# Fitting a nanobody to a bile acid dehydroxylase

The target is bile acid 7-dehydroxylase 1/3 from Eubacteriales bacteria, possibly just one domain of it. The site spans a loop, the helices that follow it and neighboring strands.

Target sequence: MTKSLARELGRSGIRVNAVAPGVTRTDMVAALPAEIVERISAPIPLGRIGEPEEVANVFLFLASDLSSYVTGTVISVDGAAQT

Starting nanobody: QVQLVETGGGLVQAGGSLRLSCAASGRSSRLDVYAWFRQAPGTEREFVALISRRGSAFYADSVKGRFVISRDNDKNMAYLQMNSLKSEDTAIYYCGAHQVGIDSDGEEVDTKDYWGQGTQVTVSS

Backbone model:
């Protein structure tokens, strides 16, 4: 969907991108015991879950002129967990 | 958006068994984890069990060896088999789920938590 919309809207000067976060420290995940968080983090190559701010920073980049030639992409923000 | 509905709660005698089900409906997506929490009156909601997308299960010490969490990704269901129930297991049991930002169809979705309304489990002596 992201690539199709980007191709359709590109002539209108509209960029279309998406962010694909992995496991992120939401309220439910924050309620898990620290031991459990460590265990679910073990298969994540960066060795931890993501923070909401880390995902928000990528949204900010995509919304800004710093990404003015970026369209039609999905950016994974998942510590290379491949989720 | 995803909706979670718990079923299977009820009254059971100590030493008995119960199986809770959590059905996920709405926009179908790959829920990364399902978790069960419980809350007795006058206490904080406490973690019971979690199962990851890949099937790894984790338990609170108080239920380890007695409870088994499982999931059926094709049916978007999670289950909690509760054996050897004790009076201290009496609580409202809540199913929770954490959704990651891409569903099983490759579509972008919001990353957020979902909670069910809870189902009462009462263990009598």
């Amino acid at each position: 969907m992201t690539k199709s919309l980007a191709r359709e809207l590109g002539r209108s000067g509209i960029r279309v991108n998406a962010v694909a976060p992995g496991v992120t420290r939401t309220d439910m995940v924050a309620a898990l015991p620290a031991e459990i968080v460590e265990r679910i983090s073990a298969p994540i190559p960066l060795g931890r879950i993501g923070e909401p701010e880390e995902v928000a920073n990528v949204f900010l980049f995509l919304a800004s002129d710093l990404s003015s030639y970026v369209t039609g992409t999905v950016i994974s923000v998942d510590g290379a967990a491949q989720t | 958006q995803v909706q979670l509905v718990e079923t299977g709660g009820g009254l059971v005698q100590a030493g008995g068994s119960l199986r809770l089900s959590c059905a996920a409906s709405g926009r179908s997506s790959r829920l990364d984890v399902y978790a069960w929490f419980r809350q007795a009156p006058g206490t904080e909601r406490e973690f019971v069990a979690l199962i990851s997308r890949r099937g790894s299960a984790f338990y609170a010490d108080s239920v380890k060896g007695r409870f088994v969490i499982s999931r059926d990704n094709d049916k978007n269901m999670a289950y909690l088999q509760m054996n050897s129930l004790k009076s201290e297991d009496t609580a409202i049991y809540y199913c929770g789920a954490h959704q990651v930002g891409i569903d099983s169809d490759g579509e972008e979705v919001d990353t957020k938590d979902y909670w069910g309304q809870g189902t009462q489990v009462t263990v009598s002596s």

All structures and binding outcomes here come from prediction, with nothing measured. Residues are numbered sequentially along each chain, without an antibody scheme.

Initially, the binder's Phe37, Phe47, Leu50 and Phe58 cover the target's largely helical stretch from Met28 to Ile40, while its third binding loop, CDR3, follows the target from Ala20 to Val29. Each variant is built on the incumbent, the best design so far, and its changes are dropped unless it takes over.

## CDR3 and the target's central loop

The first variant changes serine 52 to threonine, tyrosine 59 to glutamine, histidine 98 to leucine and glutamate 108 to proline. His98 hydrogen-bonds to target Thr24 and Thr26, while the others make little or no contact. Its predicted affinity comes out ahead of the starting design's, making it the incumbent.

Leu98 rests against target Thr26, Met28 and Val29, and Pro108 covers target Ala18, Ala20 and Val74. Thr52 and Gln59 find no lasting partner. Matching nonpolar surfaces may outweigh the lost hydrogen bonds, though no single change can take the credit.

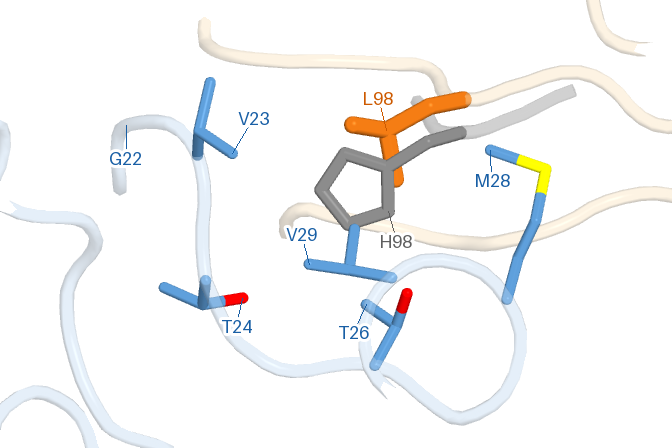
Histidine 98 to leucine, with the old side chain gray, the new one orange and target residues, including Thr26, Met28 and Val29, blue. Dashes in these pictures mark polar contacts in a single prediction; some don't hold up in repeat predictions, and the text doesn't count them.

Next come glycine 96 to valine, valine 100 to isoleucine, glycine 101 to phenylalanine and aspartate 113 to glutamate. Gly96 grazes target Met28, Val100 covers target Gly22 and Val23, Gly101 bonds backbone to backbone with target Pro21, and Asp113 hydrogen-bonds to target Thr26 and the backbone of Asp27 and Met28. With these applied, predicted binding is greatly reduced. No reliable complex emerges, perhaps because four larger residues crowd a close fit.

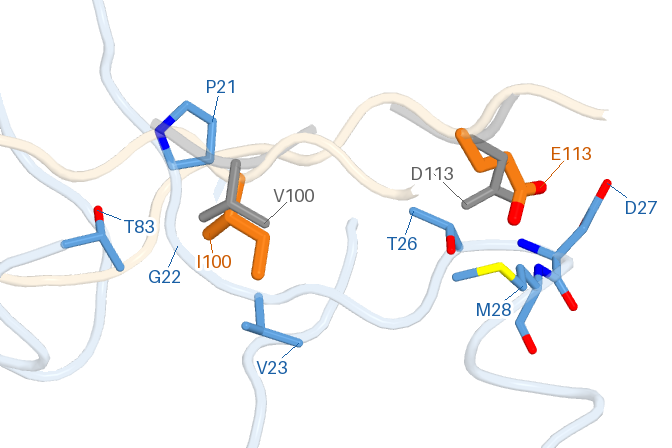
Aspartate 113 to glutamate and valine 100 to isoleucine, overlaid on the earlier pose near target Val23 and Thr26.

Another variant changes aspartate 32 to asparagine and serine 56 to threonine. Asp32 brushes target Thr83, and Ser56 has no regular partner. Computationally, this binder compares unfavorably with the incumbent. Asn32 bonds to the backbone of target Pro21 and Gly22, but the nanobody moves, losing contacts with target Met28, Ala31 and Ile36. The new bonds may not repay that lost packing.

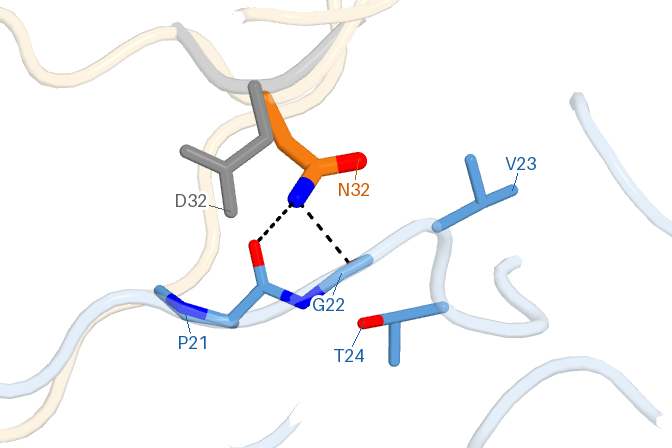
Aspartate 32 to asparagine near target Pro21 and Gly22, with the old binder overlaid on the new pose.

## Around target Met28 and the helices

Alanine 35 to tryptophan is paired with leucine 98 to isoleucine. Both original residues meet target Met28, Ala35 only lightly. The predicted affinity falls far behind the incumbent's. No dependable pose remains to explain why, but tryptophan may be too bulky, and isoleucine branches closer to the backbone than leucine.

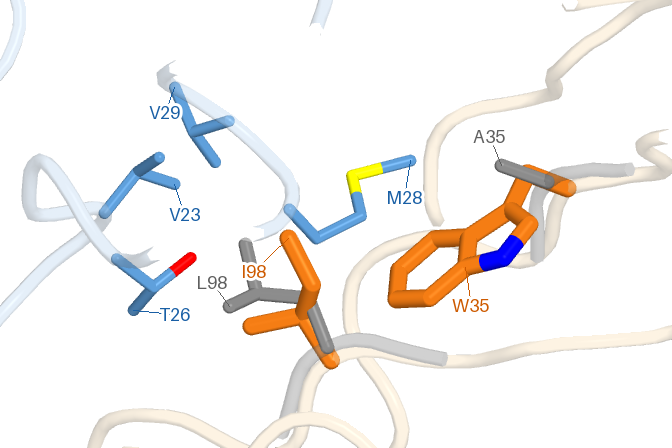
Leucine 98 to isoleucine and alanine 35 to tryptophan, near target Met28 and Val29.

The next pair is phenylalanine 58 to tyrosine and glycine 96 to tyrosine. Phe58 lies against target Ile36 and Arg39, and Gly96 just reaches target Met28. With both applied, binding is expected to drop sharply, and the binder's placement becomes uncertain. A whole ring at position 96 seems more disruptive than an added hydroxyl at 58, though neither is tested alone.

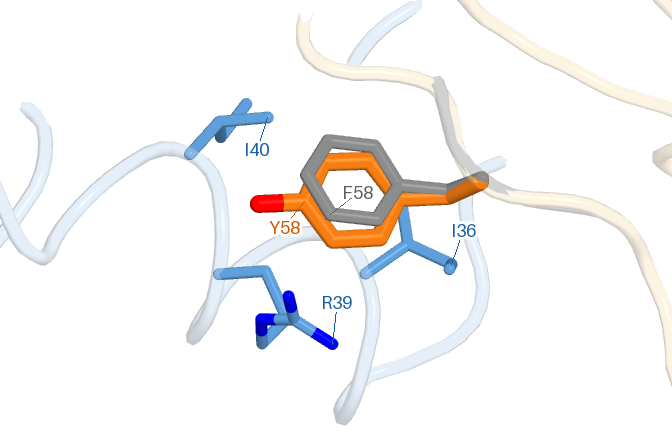
Phenylalanine 58 to tyrosine, overlaid on the earlier pose near target Ile36, Arg39 and Ile40.

Leucine 50 to methionine, glycine 96 to phenylalanine, aspartate 110 to isoleucine and aspartate 113 to serine arrive together. Leu50 contacts target Leu32, Asp110 skims target Pro21, and the other two border target Met28. Computationally, this variant binds far less favorably, with no convincing arrangement. Crowding at 96 and serine's shorter reach at 113 are both plausible causes.

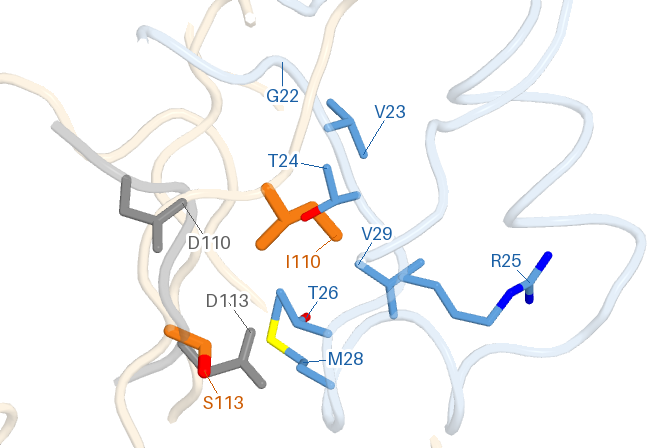
Aspartate 113 to serine and aspartate 110 to isoleucine, overlaid on the earlier pose near target Thr24, Thr26 and Met28.

Now the changes are glycine 96 to aspartate, leucine 98 to valine, valine 100 to leucine and glycine 101 to alanine. The originals line the target between Pro21 and Val29. Modelled affinity trails the incumbent's by a wide margin, and no trustworthy complex forms. Even modest side chains may be hard to accommodate where glycine sits, especially a charged one beside methionine.

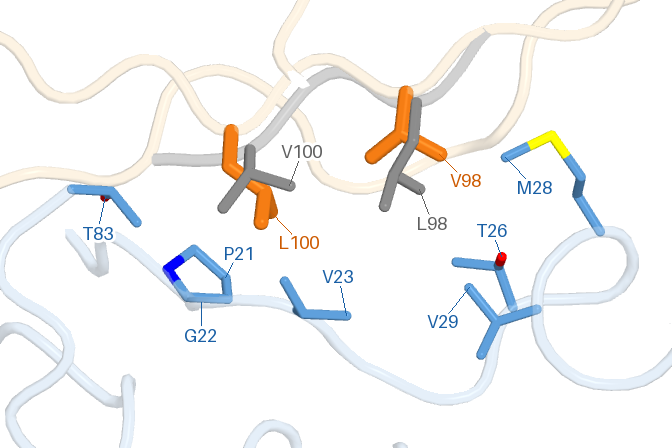
Leucine 98 to valine and valine 100 to leucine, overlaid on the earlier pose near target Val23 and Val29.

Valine 33 to methionine and aspartate 110 to arginine replace residues that graze target Met28 and Pro21, respectively. With these applied, predicted binding is enhanced, and the variant becomes the incumbent. Met33 reaches target Met28 and Ile40, Arg110 lightly meets target Pro21 and Phe59, and binder Leu98 trades target Met28 for Val23. Flexible methionine may fill a nonpolar gap, although the charge reversal could also contribute.

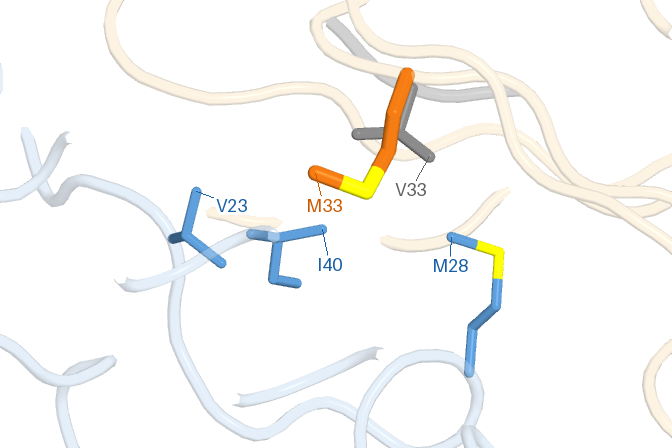
Valine 33 to methionine, among target Val23, Met28 and Ile40.

Glycine 96 to alanine comes with aspartate 113 to tyrosine, altering a faint contact with target Met28 and the hydrogen bonds to target Thr26 through Met28. Computationally, the pair binds less well than the incumbent. Ala96 presses against target Met28, and Tyr113 bonds to the backbone of target Thr24, but aspartate's bonds are gone. A compact carboxylate probably suits the backbone amides at the start of a helix better than a ring does.

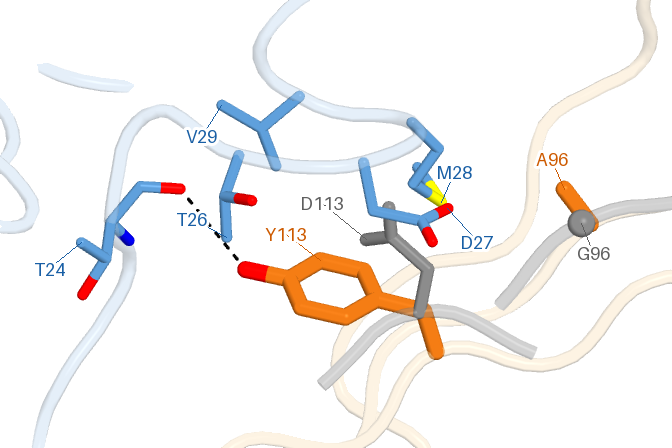
Aspartate 113 to tyrosine and glycine 96 to alanine, near target Thr24, Thr26 and Met28.

Leucine 50 to lysine joins aspartate 113 to serine. Leu50 leans on target Leu32, while Asp113 holds that same helix start. Predicted affinity comes out far behind, without a credible pose. Placing a charge against a greasy surface and removing the carboxylate could each be costly.

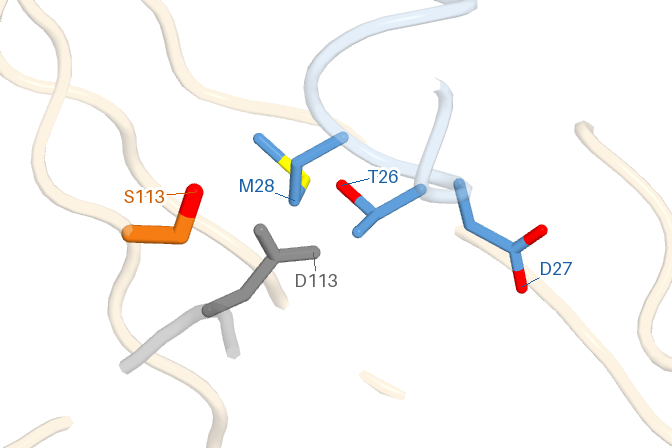
Aspartate 113 to serine, beside target Thr26, Asp27 and Met28.

## Where the central loop meets the strands

This variant changes glutamate 107 to arginine, proline 108 to leucine, arginine 110 to asparagine and threonine 111 to isoleucine. Pro108 covers the target's Ala18, Ala20 and Val74 patch, Thr111 bonds to the backbone of target Gly22, and the others make glancing contacts. With all four applied, expected binding is much reduced.

The binder repositions. Ile111 meets target Pro21, Thr24 and Val55 but lacks threonine's bonding hydroxyl, and Leu108 leaves the patch. Both losses may matter.

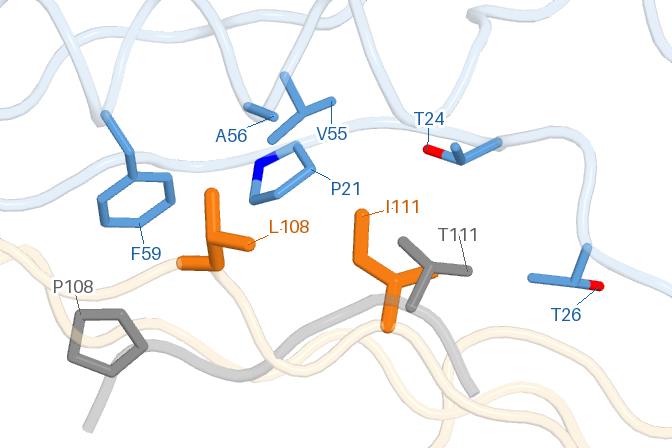
Threonine 111 to isoleucine and proline 108 to leucine near target Pro21, Val55 and Phe59, with the old binder overlaid on the new pose.

Next are leucine 31 to isoleucine, valine 100 to phenylalanine, proline 108 to leucine and valine 109 to isoleucine. Val100 sits on target Gly22 and Val23 and Pro108 on the strand patch, while the other two touch little or nothing. Computationally, this binder compares very unfavorably. Phe100 extends to target Thr24, Leu108 meets target Ala18 and Phe59, and binder Leu98 loses target Val23 and Val29 as the nanobody moves. The larger residues may lever CDR3 out of place.

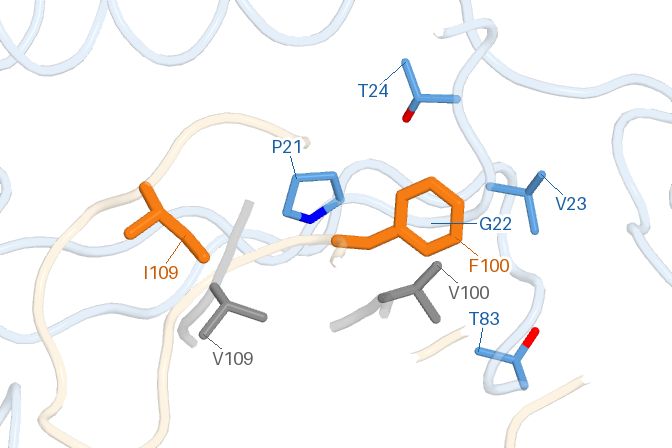
Valine 100 to phenylalanine and valine 109 to isoleucine, along target Pro21 through Thr24.

Aspartate 32 to arginine, arginine 53 to glycine, leucine 98 to glutamine and aspartate 113 to glycine follow. The first two originals brush target Thr83, and the latter two flank target Thr26. Predicted affinity lands far below the incumbent's. Gln98 bonds to target Thr24 and Thr26, as the starting histidine does, but Gly113 makes only faint contact. Those bonds apparently cannot offset the losses, which include aspartate's network and leucine's packing.

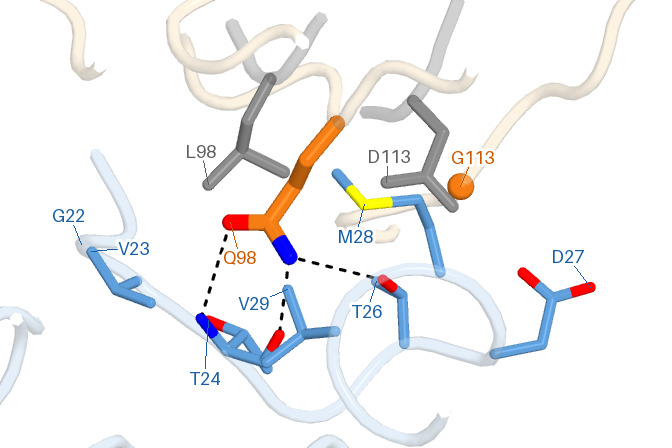
Leucine 98 to glutamine and aspartate 113 to glycine, near target Thr24, Thr26 and Met28.

Leucine 98 to phenylalanine accompanies glycine 101 to tryptophan. Leu98 nestles among target Val23, Thr26 and Val29, and Gly101 bonds to target Pro21. With both applied, modelled binding is greatly weakened. In the altered pose, Phe98 contacts target Thr24 and Thr26, the backbone bond disappears, and binder Val100 loses its partners. The rings probably prevent a close approach.

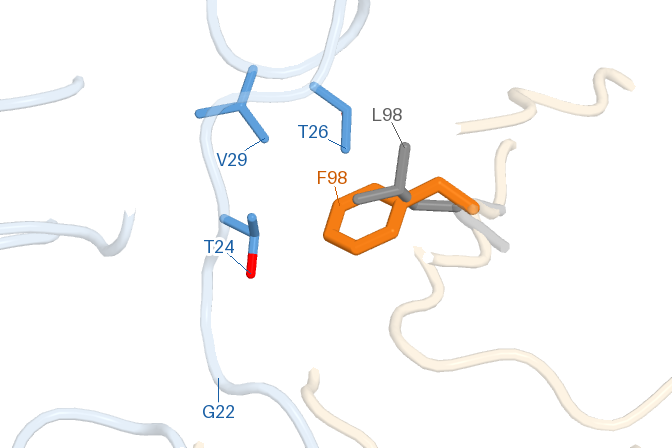
Leucine 98 to phenylalanine near target Thr24 and Thr26, with the old binder overlaid on the new pose.

Another set changes valine 100 to threonine, glycine 101 to tyrosine, valine 109 to phenylalanine and aspartate 113 to isoleucine. The originals run along the target from Val19 to Met28. Computed binding is far poorer than the incumbent's, and the nanobody cannot be placed reliably. Disturbing the hydrogen bonds at both 101 and 113 is a plausible reason.

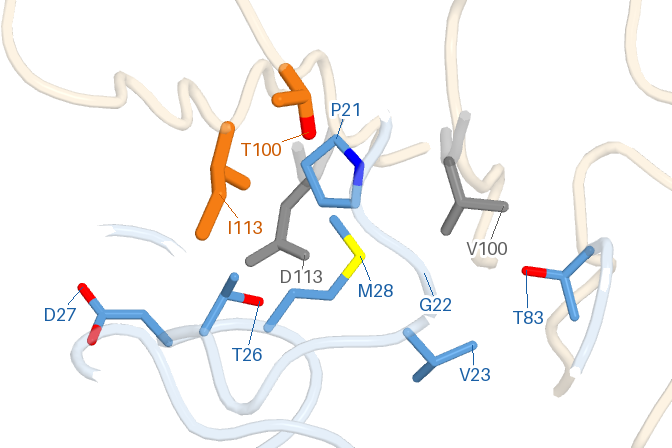
Aspartate 113 to isoleucine and valine 100 to threonine, near target Val23, Thr26 and Met28.

Then come alanine 35 to tyrosine, glycine 96 to threonine, valine 109 to asparagine and threonine 111 to valine. Ala35 and Gly96 skim target Met28, Val109 skims target Val19 and Pro21, and Thr111 bonds to target Gly22. Expected affinity comes out far behind, with the geometry unresolved. Crowding around the methionine or the missing hydroxyl at 111 may be responsible.

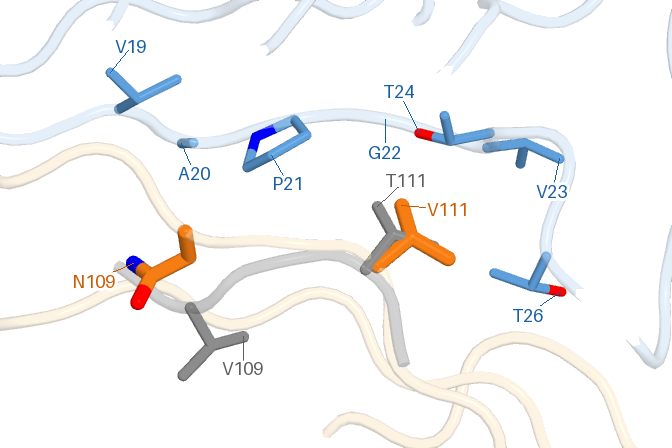
Threonine 111 to valine and valine 109 to asparagine, overlaid on the earlier pose near target Val19, Pro21 and Gly22.

Serine 29 to phenylalanine and isoleucine 102 to tyrosine replace residues with no persistent target contact in the incumbent. Computationally, this binder compares favorably, and it takes over. Tyr102 lays its ring on target Ala20 and Val74 and hydrogen-bonds to target Ser76, while Phe29 stays unengaged. Tyrosine seems suited to a nonpolar patch with a polar edge, though its effect is not isolated.

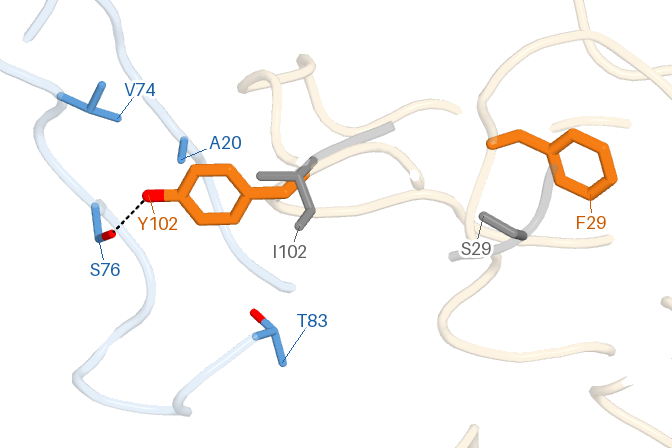
Isoleucine 102 to tyrosine and serine 29 to phenylalanine, with target Ala20, Val74 and Ser76.

Glycine 101 to lysine, tyrosine 102 to histidine, proline 108 to methionine and valine 109 to glycine come together. Gly101 bonds to target Pro21, Tyr102 and Pro108 share the strand patch, and Val109 skirts it. With these applied, predicted binding is reduced.

Gly109 gains a backbone bond to target Val19, but Lys101 loses its own. His102 keeps only target Ala20, and Met108 moves to target Phe59. Uncovering the patch probably adds to the cost.

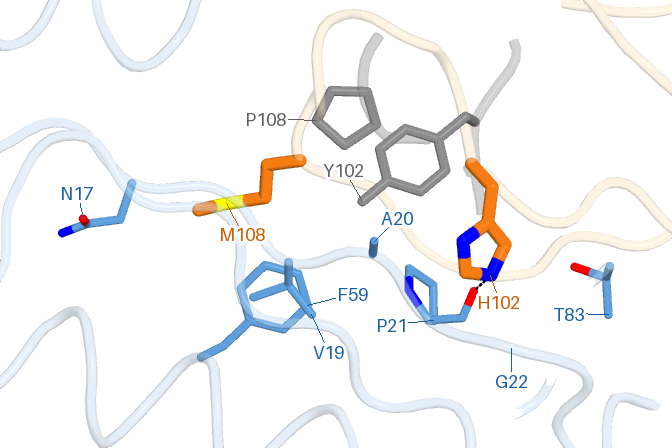
Tyrosine 102 to histidine and proline 108 to methionine, near target Ala20 and Phe59.

## The whole interface

The best design is the variant that introduces Phe29 and Tyr102, inheriting Met33, Thr52, Gln59, Leu98, Pro108 and Arg110. It is predicted to bind far better than the starting nanobody, with a confidently modelled interface.

Final sequence: QVQLVETGGGLVQAGGSLRLSCAASGRSFRLDMYAWFRQAPGTEREFVALITRRGSAFQADSVKGRFVISRDNDKNMAYLQMNSLKSEDTAIYYCGALQVGYDSDGEPVRTKDYWGQGTQVTVSS

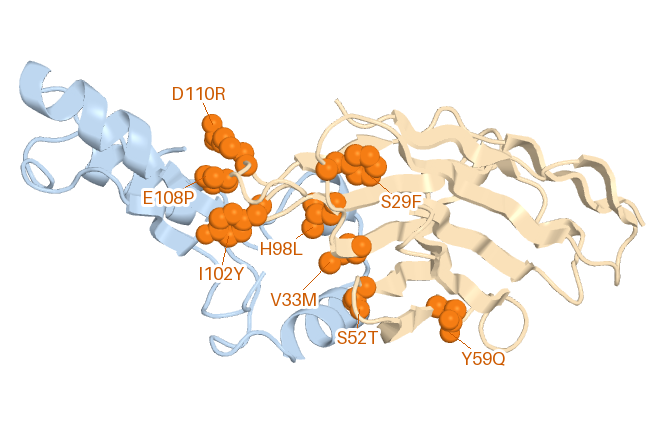
The final complex, with the target pale blue, the binder pale orange and side chains that differ from the start as orange spheres.

The predictions favor a nonpolar face over the target's helical stretch, supplied by binder Met33, Phe37, Phe47, Leu50, Phe58 and Trp115. Along the central loop, they favor medium-sized aliphatic residues, binder Leu98 and Val100, alongside hydrogen bonds to the target's backbone from Gly101, Thr111 and Asp113. On the strands, they favor the binder's compact Pro108 and its Tyr102, which offers both a ring and a hydroxyl.

The same predictions argue against bulk at binder positions 35, 96 and 101, large rings at 98 or 100, a charge at 50, and replacing Pro108, Thr111 or Asp113. Since every variant combines changes, these preferences are inferences. Together they suggest adding contacts from loosely engaged positions that have room, while preserving CDR3's close fit to the target's backbone.